Mutating an antibody Fv against an Mrr domain protein

The target was a type IV restriction endonuclease Mrr domain-containing protein from Xanthomonadales: MYSAAAWLLRAAGDTIWRGVALELERTHAPFLLAALAAGAAWSIALRLYRGDRRRRRLLDRQTGLDSIRAMHWTDFERLVGEAFRRWGYRIEETGLGGADGGVDLRLRKRGQLTLVQCKHWQSRSVGAPHVREMFGLMIHHQAQAIAIVTSGSFTRQAWTFAAGKPIELIDGRKLANMVRHLQRAGH

The starting binder was an antibody Fv: VH: QVQLVQSGAEVKKPGASVKVSCKASGYTFKDYPMNWVRQATGQGLEWMGGMLPVTRRTGYAQKFQGRVTMTTNTAISTAYMELSSLRSEDTAVYYCVRMPFPSGPPEDPEEKFPWGQGTLVTVSS VL: QSVLTQPPSASGTPGQRVTISCSGSSSDIEYYTISWYQQLPGTAPKLLIYSDDERLSGVPDRFSGSKSGTSASLAIGGLQSEDEADYYCAASEFLFSYYMVFGGGTRLTVL

The two are predicted to dock like this:
């Protein structure tokens, strides 16, 4: 007859776990876990605040097209993202660095998806083949529109292809004007 | 040349539906949004909605949400606008139109953004 | 929710310059691409100006568009009797070519 021994073994196991639980409460483990969670939350909030300030300052300190052309391409993408954010677009995370085959930003406003490609080309023009490729990506992703933003210019063939389609071509002059407007509109 | 040719005038009773067609020619139909605009007699222009044929994505003006359906038959380059639950204030000329986009250097000399000739829809009891 | 406001009427004598305004809030109209349409009596509208200030091919040089602040303007120089028509401004949402709003229209009379 092993039932009494089995009962005692179960009771001892239950007692051990109860003792461990009481010891955790006695050592204030809940307060330590709460403190770690608060510290983690504070650290995340600080990182978000610093990132937001950097993006805002990046846009606000531009003096014109020449200052925009002088920046590193990663800052150029951040500048474009901040400009659209101030225009009321929400930027969806898409894995920057070309995971989506040349889509640098995904913008959302009123449920509508816009795909953005940034070309930080100081002296080169963006041609029709690049615009056509982005239009194909718009169709593949079922997006409502596309935008191509360059610090340079577009060829006439690029403009001709885009005409009448949901394609926004933003050259360096237009971008500089947009940035200047956003600086004046404040903040 | 870009042309938009619409179906003929229609007379409908209140509560009925109307489906206006717009046959396009002279361009790659699937790649360009088609828009619908109406104008009641003596009144201004009112945008109803638009559709991009290749993706079938639509955008309707809030006033018509739930009553309007825009579709296409890409094989025959034809767009359709259907308006349901017709009322007498829906009496208007209905136009299909290509809208200009984007901003940029001057276009080549041919007009690329025509309007259809219009379709009069009369709603009377 | 953009509303474009135009004066209901305008007038001028032949040879005069007439300006038709199109107003909205600063956040709306500056972010929009403005077009101008002419509608002769009994006809479908025709595009005159797109992209704020670009004349469509075949439109006379005396038609010009501009946009500044919260308003856009259509100017008609050297006014002629055939310019008597209804004029509409239209705004397309930035990055959204098939979402648009029309102004109420302006009836131009040539005296």
């Amino acid at each position: 007859m092993y039932s009494a021994a089995a009962w005692l073994l179960r009771a001892a196991g239950d007692t051990i776990w109860r003792g461990v639980a009481l010891e955790l409460e006695r050592t204030h483990a809940p307060f330590l876990l709460a403190a770690l969670a608060a510290g983690a939350a504070w650290s995340i909030a600080l990182r978000l605040y610093r990132g937001d300030r950097r993006r805002r300052r990046l846009l606000d300190r531009q003096t014109g097209l020449d200052s925009i052309r002088a920046m590193h391409w990663t800052d150029f993408e951040r500048l474009v993202g901040e400009a659209f954010r101030r225009w009321g677009y929400r930027i969806e995370e898409t894995g920057l660095g070309g995971a989506d085959g040349g889509v640098d930003l995904r913008l959302r406003k009123r449920g509508q998806l816009t795909l953005v490609q940034c070309k930080h080309w100081q002296s080169r023009s963006v041609g029709a083949p690049h615009v056509r490729e982005m239009f194909g990506l718009m169709i593949h992703h079922q997006a409502q529109a596309i935008a191509i933003v360059t610090s340079g210019s577009f060829t006439r063939q690029a403009w001709t292809f885009a005409a009448g389609k949901p394609i926004e071509l933003i050259d360096g002059r237009k971008l500089a004007n947009m940035v200047r407007h956003l600086q004046r509109a404040g903040h | 040349q870009v042309q938009l040719v619409q179906s003929g005038a229609e007379v409908k009773k209140p509560g009925a539906s109307v489906k206006v067609s717009c046959k396009a020619s002279g361009y790659t139909f699937k790649d360009y949004p088609m828009n619908w605009v109406r104008q009641a007699t003596g009144q201004g222009l009112e945008w109803m909605g638009g559709m991009l044929p290749v993706t079938r994505r639509t955008g309707y003006a809030q006033k018509f949400q739930g009553r309007v359906t825009m579709t296409t038959n890409t094989a025959i380059s034809t767009a359709y606008m259907e308006l349901s639950s017709l009322r007498s204030e829906d009496t208007a000329v209905y136009y299909c139109v290509r809208m200009p986009f984007p901003s940029g250097p001057p276009e080549d000399p041919e007009e690329k953004f025509p309007w259809g000739q219009g379709t009069l829809v009369t709603v009377s009891s | 929710q953009s509303v474009l406001t135009q004066p209901p009427s305008a007038s001028g004598t032949p040879g005069q310059r007439v300006t038709i305004s199109c107003s909205g809030s600063s956040s709306d109209i500056e972010y929009y691409t403005i077009s101008w349409y002419q509608q002769l009596p009994g006809t479908a509208p025709k595009l005159l100006i797109y992209s704020d200030d670009e004349r469509l091919s075949g439109v006379p040089d005396r038609f010009s568009g501009s946009k500044s602040g919260t308003s856009a303007s259509l100017a008609i120089g050297g006014l002629q009797s055939e310019d008597e028509a209804d004029y509409y401004c239209a705004a397309s949402e930035f990055l959204f070519s098939y979402y648009m709003v029309f102004g109420g229209g302006t009836r131009l009379t040539v005296l």

Residues are numbered sequentially along each chain, not by an antibody scheme. Binder residues carry VH or VL, and unprefixed residues belong to the target. Every structure and binding outcome here was computed, and nothing was measured.

The site had two sides. VH lay against the target's helical F135 and I139, the loop residue Q144, and the stretch from G164 to E168. VL covered a largely hydrophobic patch around F84, W87, Y89 and M178, with R110 at its edge. Each mutant was built on the incumbent, the best design so far, and compared with it.

VH P33I with VL F94P was predicted to bind far more strongly than the starting design. VH P33 had rested on P166. Isoleucine kept that contact, added K165 and formed a backbone hydrogen bond with G164, plausibly because it has the amide hydrogen that proline lacks. VL P94, in CDR-L3, gave up the phenylalanine's broad hydrophobic packing but kept a backbone hydrogen bond to Y89. Elsewhere, VH R57 gained a hydrogen bond to the Q142 backbone and VH E107 a salt bridge with R156. Neither mutation could be credited alone, and both were carried forward in the new incumbent.

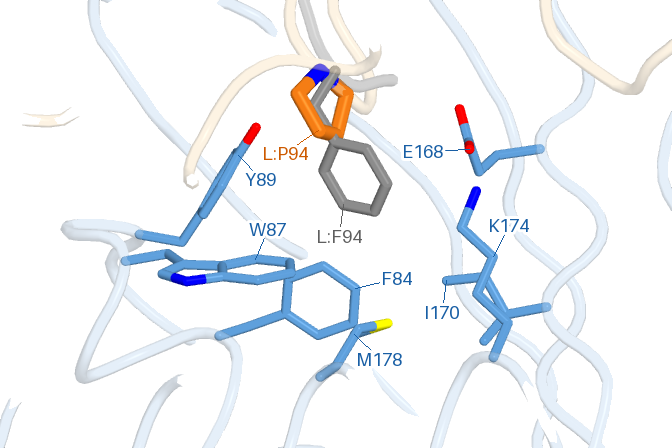
VL F94P beside target F84, W87, Y89 and M178, with the old side chain gray, the new one orange and target residues blue. Each close-up shows one of several predicted models, with close polar atoms joined by dashes; the discussion ignores those that don't recur across predictions.

When VH E107Y, VL T33N and VL L95I were modeled, the complex was greatly destabilized. In CDR-H3, tyrosine still lay against R156 but had no charge to pair with it. The branched VL I95 kept F84 and E168 and reached W87, while losing Y89 and a backbone hydrogen bond to T114. VL residue 33 remained marginal. Either the lost salt bridge or the altered packing could have been responsible.

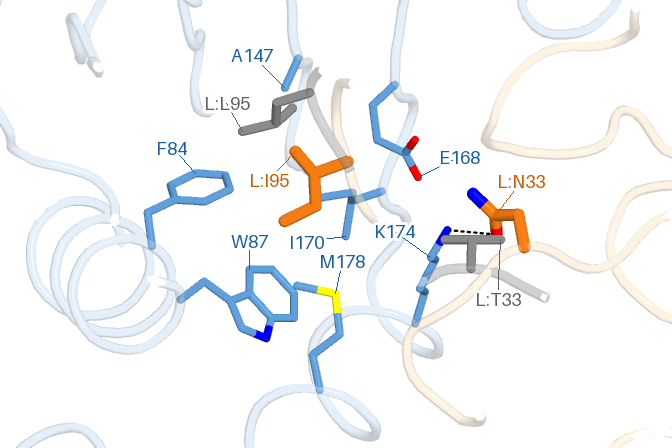
VL L95I and VL T33N near target F84, W87, E168 and K174.

Predicted affinity after VH F113M and VL Y98S stood far below the incumbent's. VH F113 had packed against A163 and VL Y98 against P166. Methionine found no lasting contact, serine only grazed Q112, and the salt bridge to R156 also disappeared. Removing both rings probably cost useful nonpolar surface.

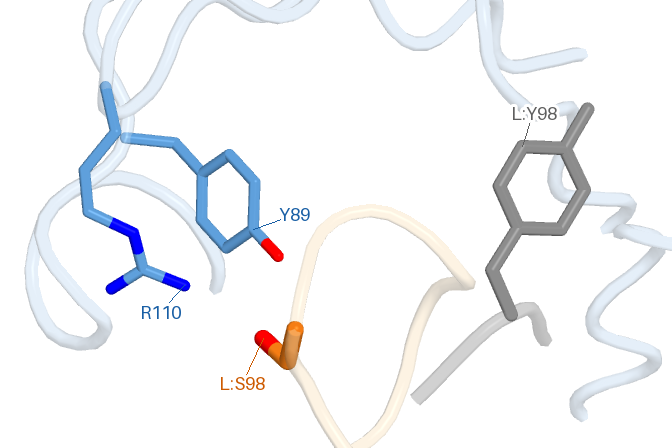
VL Y98S with target Y89 and R110, the old binder laid onto the new pose.

With VL Y31F and VL T33M made, binding was expected to be much poorer. Both sit in CDR-L1. Phenylalanine met W87 as tyrosine had, while methionine lost threonine's faint contact with E168 and K174. Farther away, the R156 salt bridge and the packing of VL Y98 on P166 were lost. The small local changes did not explain so large a drop.

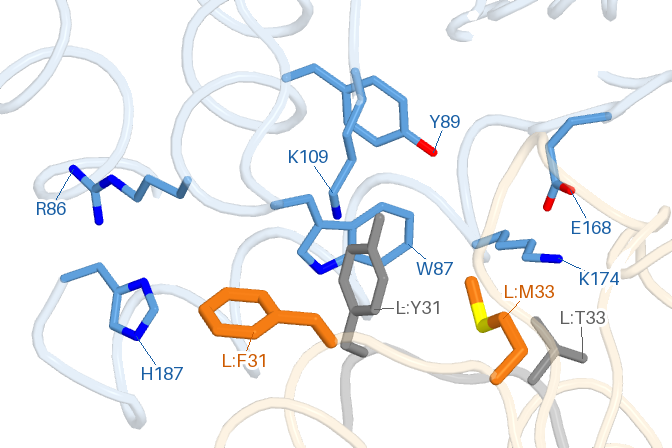
VL Y31F and VL T33M near target W87, E168 and K174.

Against the target, the mutant with VH R57K, VL E93V and VL Y99I performed far worse than the incumbent in the prediction. It could not be placed reliably, so its new contacts were unknown. VH R57 had engaged Q142 and Q144, and VL Y99 had no regular partner. VL E93 had formed salt bridges with K109 and R110, which valine cannot do, making it a reasonable but unproven suspect.

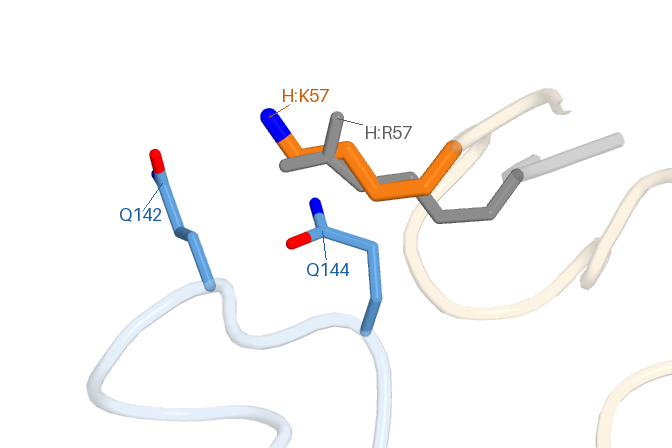
VH R57K beside target Q142 and Q144.

With VH S103D, VH G104E and VL Y31L in place, the binder was predicted to underperform the incumbent by a wide margin. Again the model settled on no trustworthy arrangement. VH S103 had nestled against W159 and L169 and hydrogen bonded to the I167 backbone, while VH G104 skimmed A163. Carboxylates may have been costly to bury there, near the acidic E168, though the ring facing W87 had also been removed.

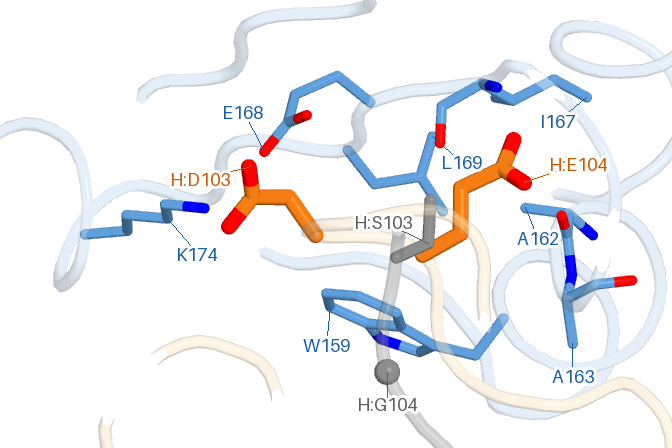
VH S103D and VH G104E near target W159, I167, E168 and L169, the mutant laid onto the earlier design's pose.

VH R57K, VH E107D and VL Y31F together gave stronger predicted binding than the incumbent. In CDR-H2, lysine kept the hydrogen bond to the Q142 backbone and packed against Q142 and Q144, while neighboring VH T58 gained a backbone hydrogen bond to Q144. The shorter aspartate preserved the salt bridge with R156. VL F31 now touched M178 and H181 as well as W87, a setting that plausibly suited a ring without a hydroxyl. All three were carried forward. VH R57K and VL Y31F had each appeared in a much weaker mutant, a reminder that a combination's result is no verdict on each member.

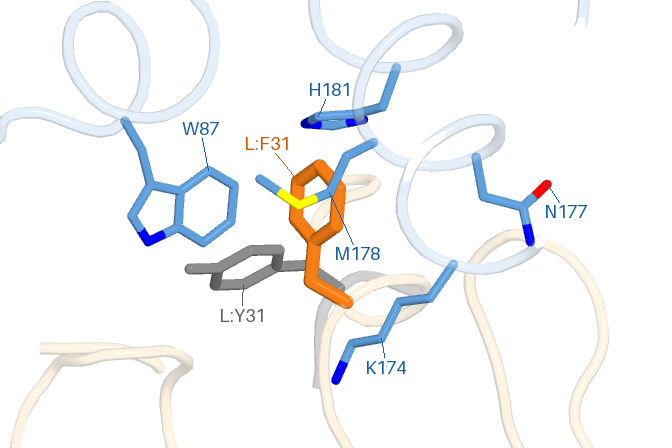
VL Y31F among target W87, M178 and H181, the old binder laid onto the new pose.

When VH S103L, VL T33V and VL S97G were modeled, the complex was severely destabilized, leaving no dependable structure to inspect. The two VL positions had only brushed the target. VH S103, however, had been hydrogen bonded to the backbone of I167 and L169. Leucine is bulkier and has no hydroxyl, so it was the likeliest cause.

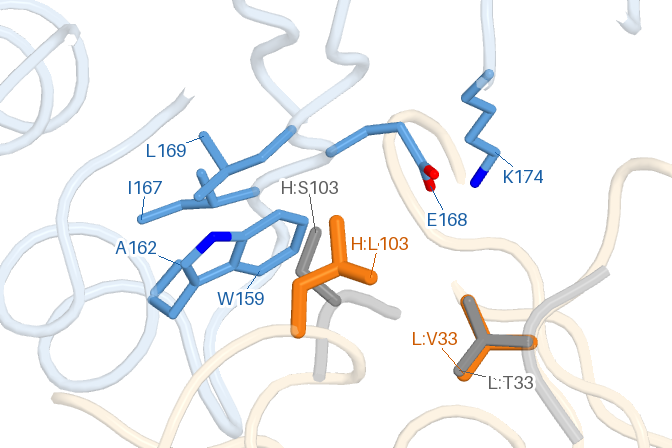
VH S103L and VL T33V near target W159, I167, L169 and K174, the mutant laid onto the earlier design's pose.

Computed affinity after VH P100V and VH F101L stood level with the incumbent's, and neither was kept. The original CDR-H3 residues had only grazed the loop around G164, and their replacements made no persistent contact. There was apparently little to lose here.

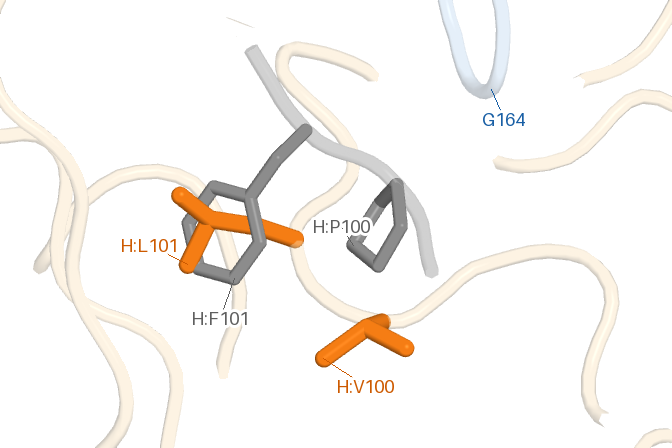
VH P100V and VH F101L beside target G164.

With VH P106I, VL F31P and VL S97G made, binding was expected to be comparable, so the incumbent stayed. Isoleucine rested on T160 as proline had, and VH D107 gained a backbone hydrogen bond to that residue. VL P31 kept W87 and H181 but lost M178, while VL G97 remained peripheral. Gains and losses may have canceled, but an aromatic ring at VL 31 was evidently dispensable in this combination.

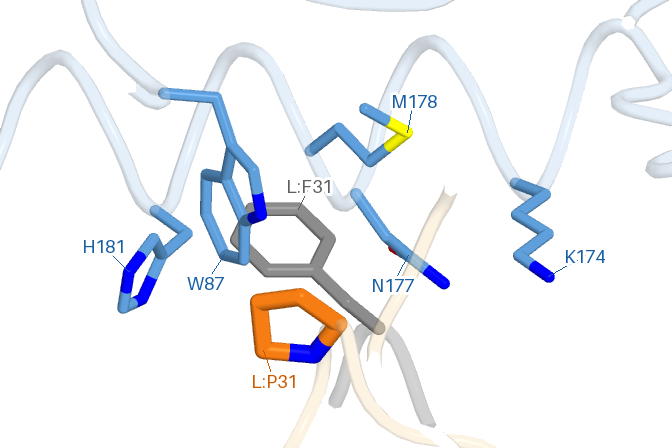
VL F31P beside target W87, M178 and H181.

The mutant with VH P102I, VH S103M and VL P94W performed worse than the incumbent in the model. VH residue 102 shifted from I167 to A162 and A163. Methionine abandoned the serine's hydrogen bonds to I167 and L169 and engaged K174 instead. Tryptophan traded W87 for E168, K174 and M178, and backbone hydrogen bonds from VH T58 to Q144 and VL L95 to Y89 vanished. The larger side chains seemed to have pushed both CDR3 loops out of position.

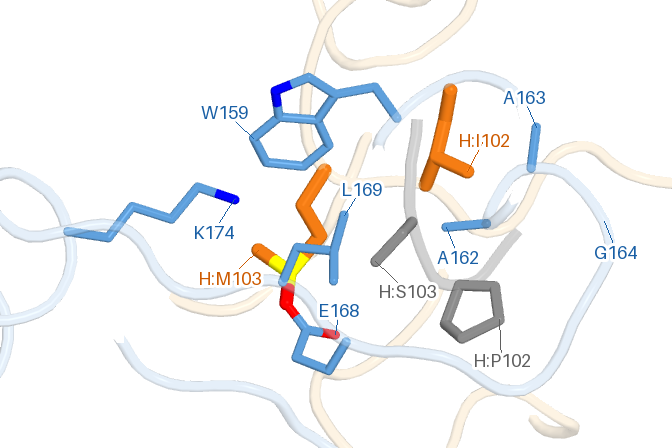
VH P102I and VH S103M near target W159, A162, A163 and K174, the old binder laid onto the new pose.

With VH S103L and VH F113L in place, the binder was predicted to underperform the incumbent. VH L103 made only glancing contact with W159 and A163, without the serine's hydrogen bonds. VH L113 lost the phenylalanine's contact with A163, and VL P94 came away from W87. This again suggested a need for a small polar side chain at VH 103, although the missing ring could have shared the blame.

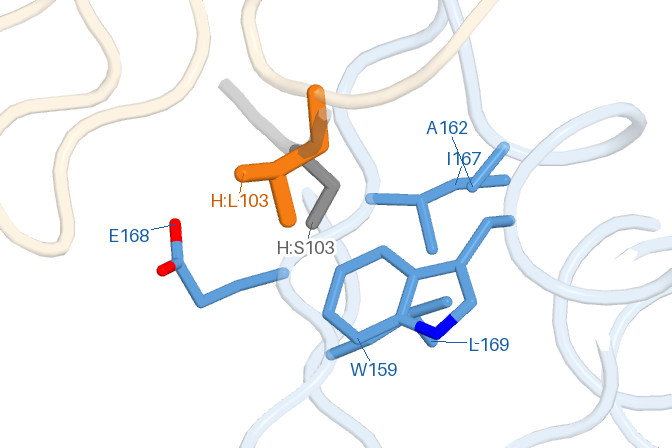
VH S103L beside target W159, I167 and L169.

VL F31Y, VL T33D and VL L95Q together gave weaker predicted binding than the incumbent. Tyrosine retained W87 and M178 but lost H181, and aspartate gained a salt bridge with K174. Glutamine stayed against Y89 and hydrogen bonded to K109, but surrendered the leucine's packing on F84 and E168 and its backbone hydrogen bond to Y89. The new polar contacts apparently did not repay those losses.

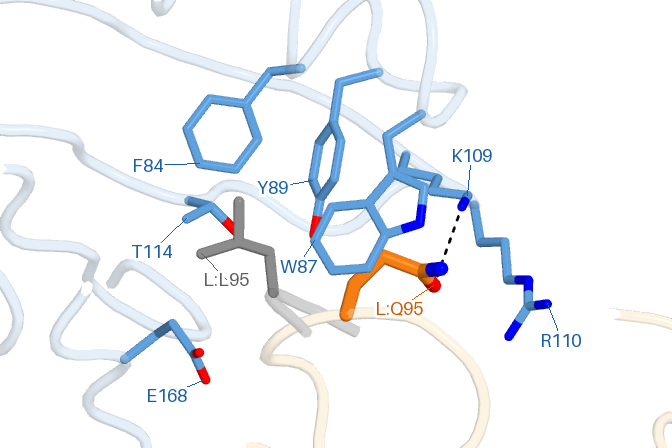
VL L95Q near target F84, Y89, K109 and E168.

When VH Y32Q, VL S27N and VL Y98W were modeled, the complex was essentially unaffected, and the incumbent was retained. In CDR-H1, glutamine exchanged the tyrosine's hydrogen bond to K165 for one to the A163 backbone, while still touching G164. VL N27 lost a faint contact with H181. Tryptophan preserved the packing on Q144 and P166 and added a hydrogen bond to the Q144 backbone, with no net benefit to the mutant.

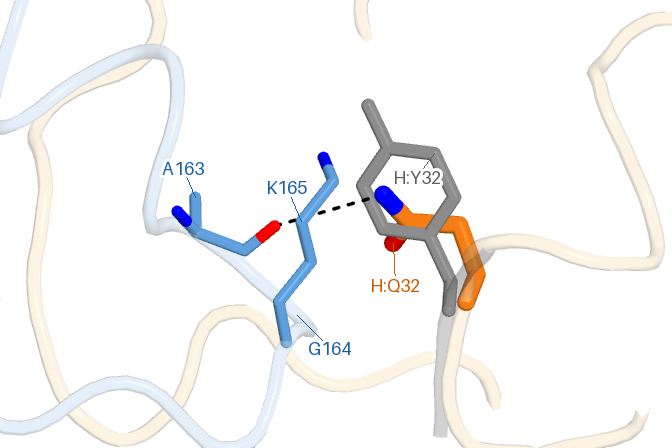
VH Y32Q beside target A163, G164 and K165.

Predicted affinity after VH P100A and VL Y98F stood about level with the incumbent's, so neither was adopted. Alanine, which has a free backbone amide, formed a hydrogen bond with the G164 backbone, while VL L95 lost its own to Y89. Phenylalanine covered Q144 and P166 just as tyrosine had, suggesting that the ring mattered more than the hydroxyl.

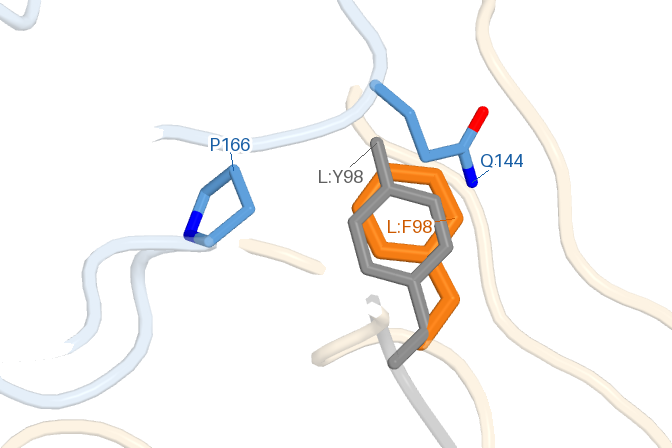
VL Y98F against target Q144 and P166.

The best design overall was therefore the seventh mutant, carrying VH P33I, R57K and E107D with VL Y31F and F94P. It had a confidently modeled interface and was predicted to bind far better than the starting design.

Its sequence was: VH: QVQLVQSGAEVKKPGASVKVSCKASGYTFKDYIMNWVRQATGQGLEWMGGMLPVTRKTGYAQKFQGRVTMTTNTAISTAYMELSSLRSEDTAVYYCVRMPFPSGPPDDPEEKFPWGQGTLVTVSS VL: QSVLTQPPSASGTPGQRVTISCSGSSSDIEFYTISWYQQLPGTAPKLLIYSDDERLSGVPDRFSGSKSGTSASLAIGGLQSEDEADYYCAASEPLFSYYMVFGGGTRLTVL

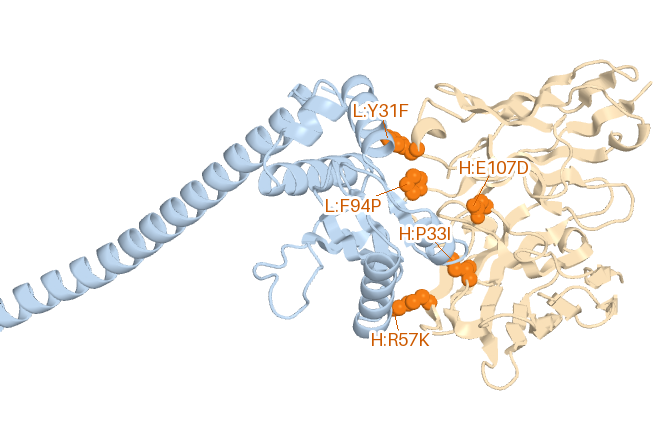
The whole final complex, with the target pale blue, the binder pale orange and side chains that differ from the start as orange spheres.

The predictions favored a binder that paired with the target's exposed backbone and covered its hydrophobic patches. In VH, that meant isoleucine at 33 against G164 to P166, lysine or arginine at 57 by Q142 and Q144, serine at 103 against I167 and L169, an acid at 107 facing R156, and phenylalanine at 113 on A163. In VL, it meant phenylalanine or proline at 31 and proline at 94 against W87, leucine at 95 on F84 and Y89, and an aromatic ring at 98 over P166. VH 32, 100, 101 and 106 appeared more tolerant.

The predictions disfavored bulky or acidic residues at VH 103, removal of the acids at VH 107 or VL 93, and replacement of VL L95 or the rings at VH 113 and VL 98 with the nonaromatic side chains tried. Every mutant that changed VL T33 also fared worse, for reasons its slight contacts did not reveal. Because mutations always came in groups, each of these preferences remained an inference.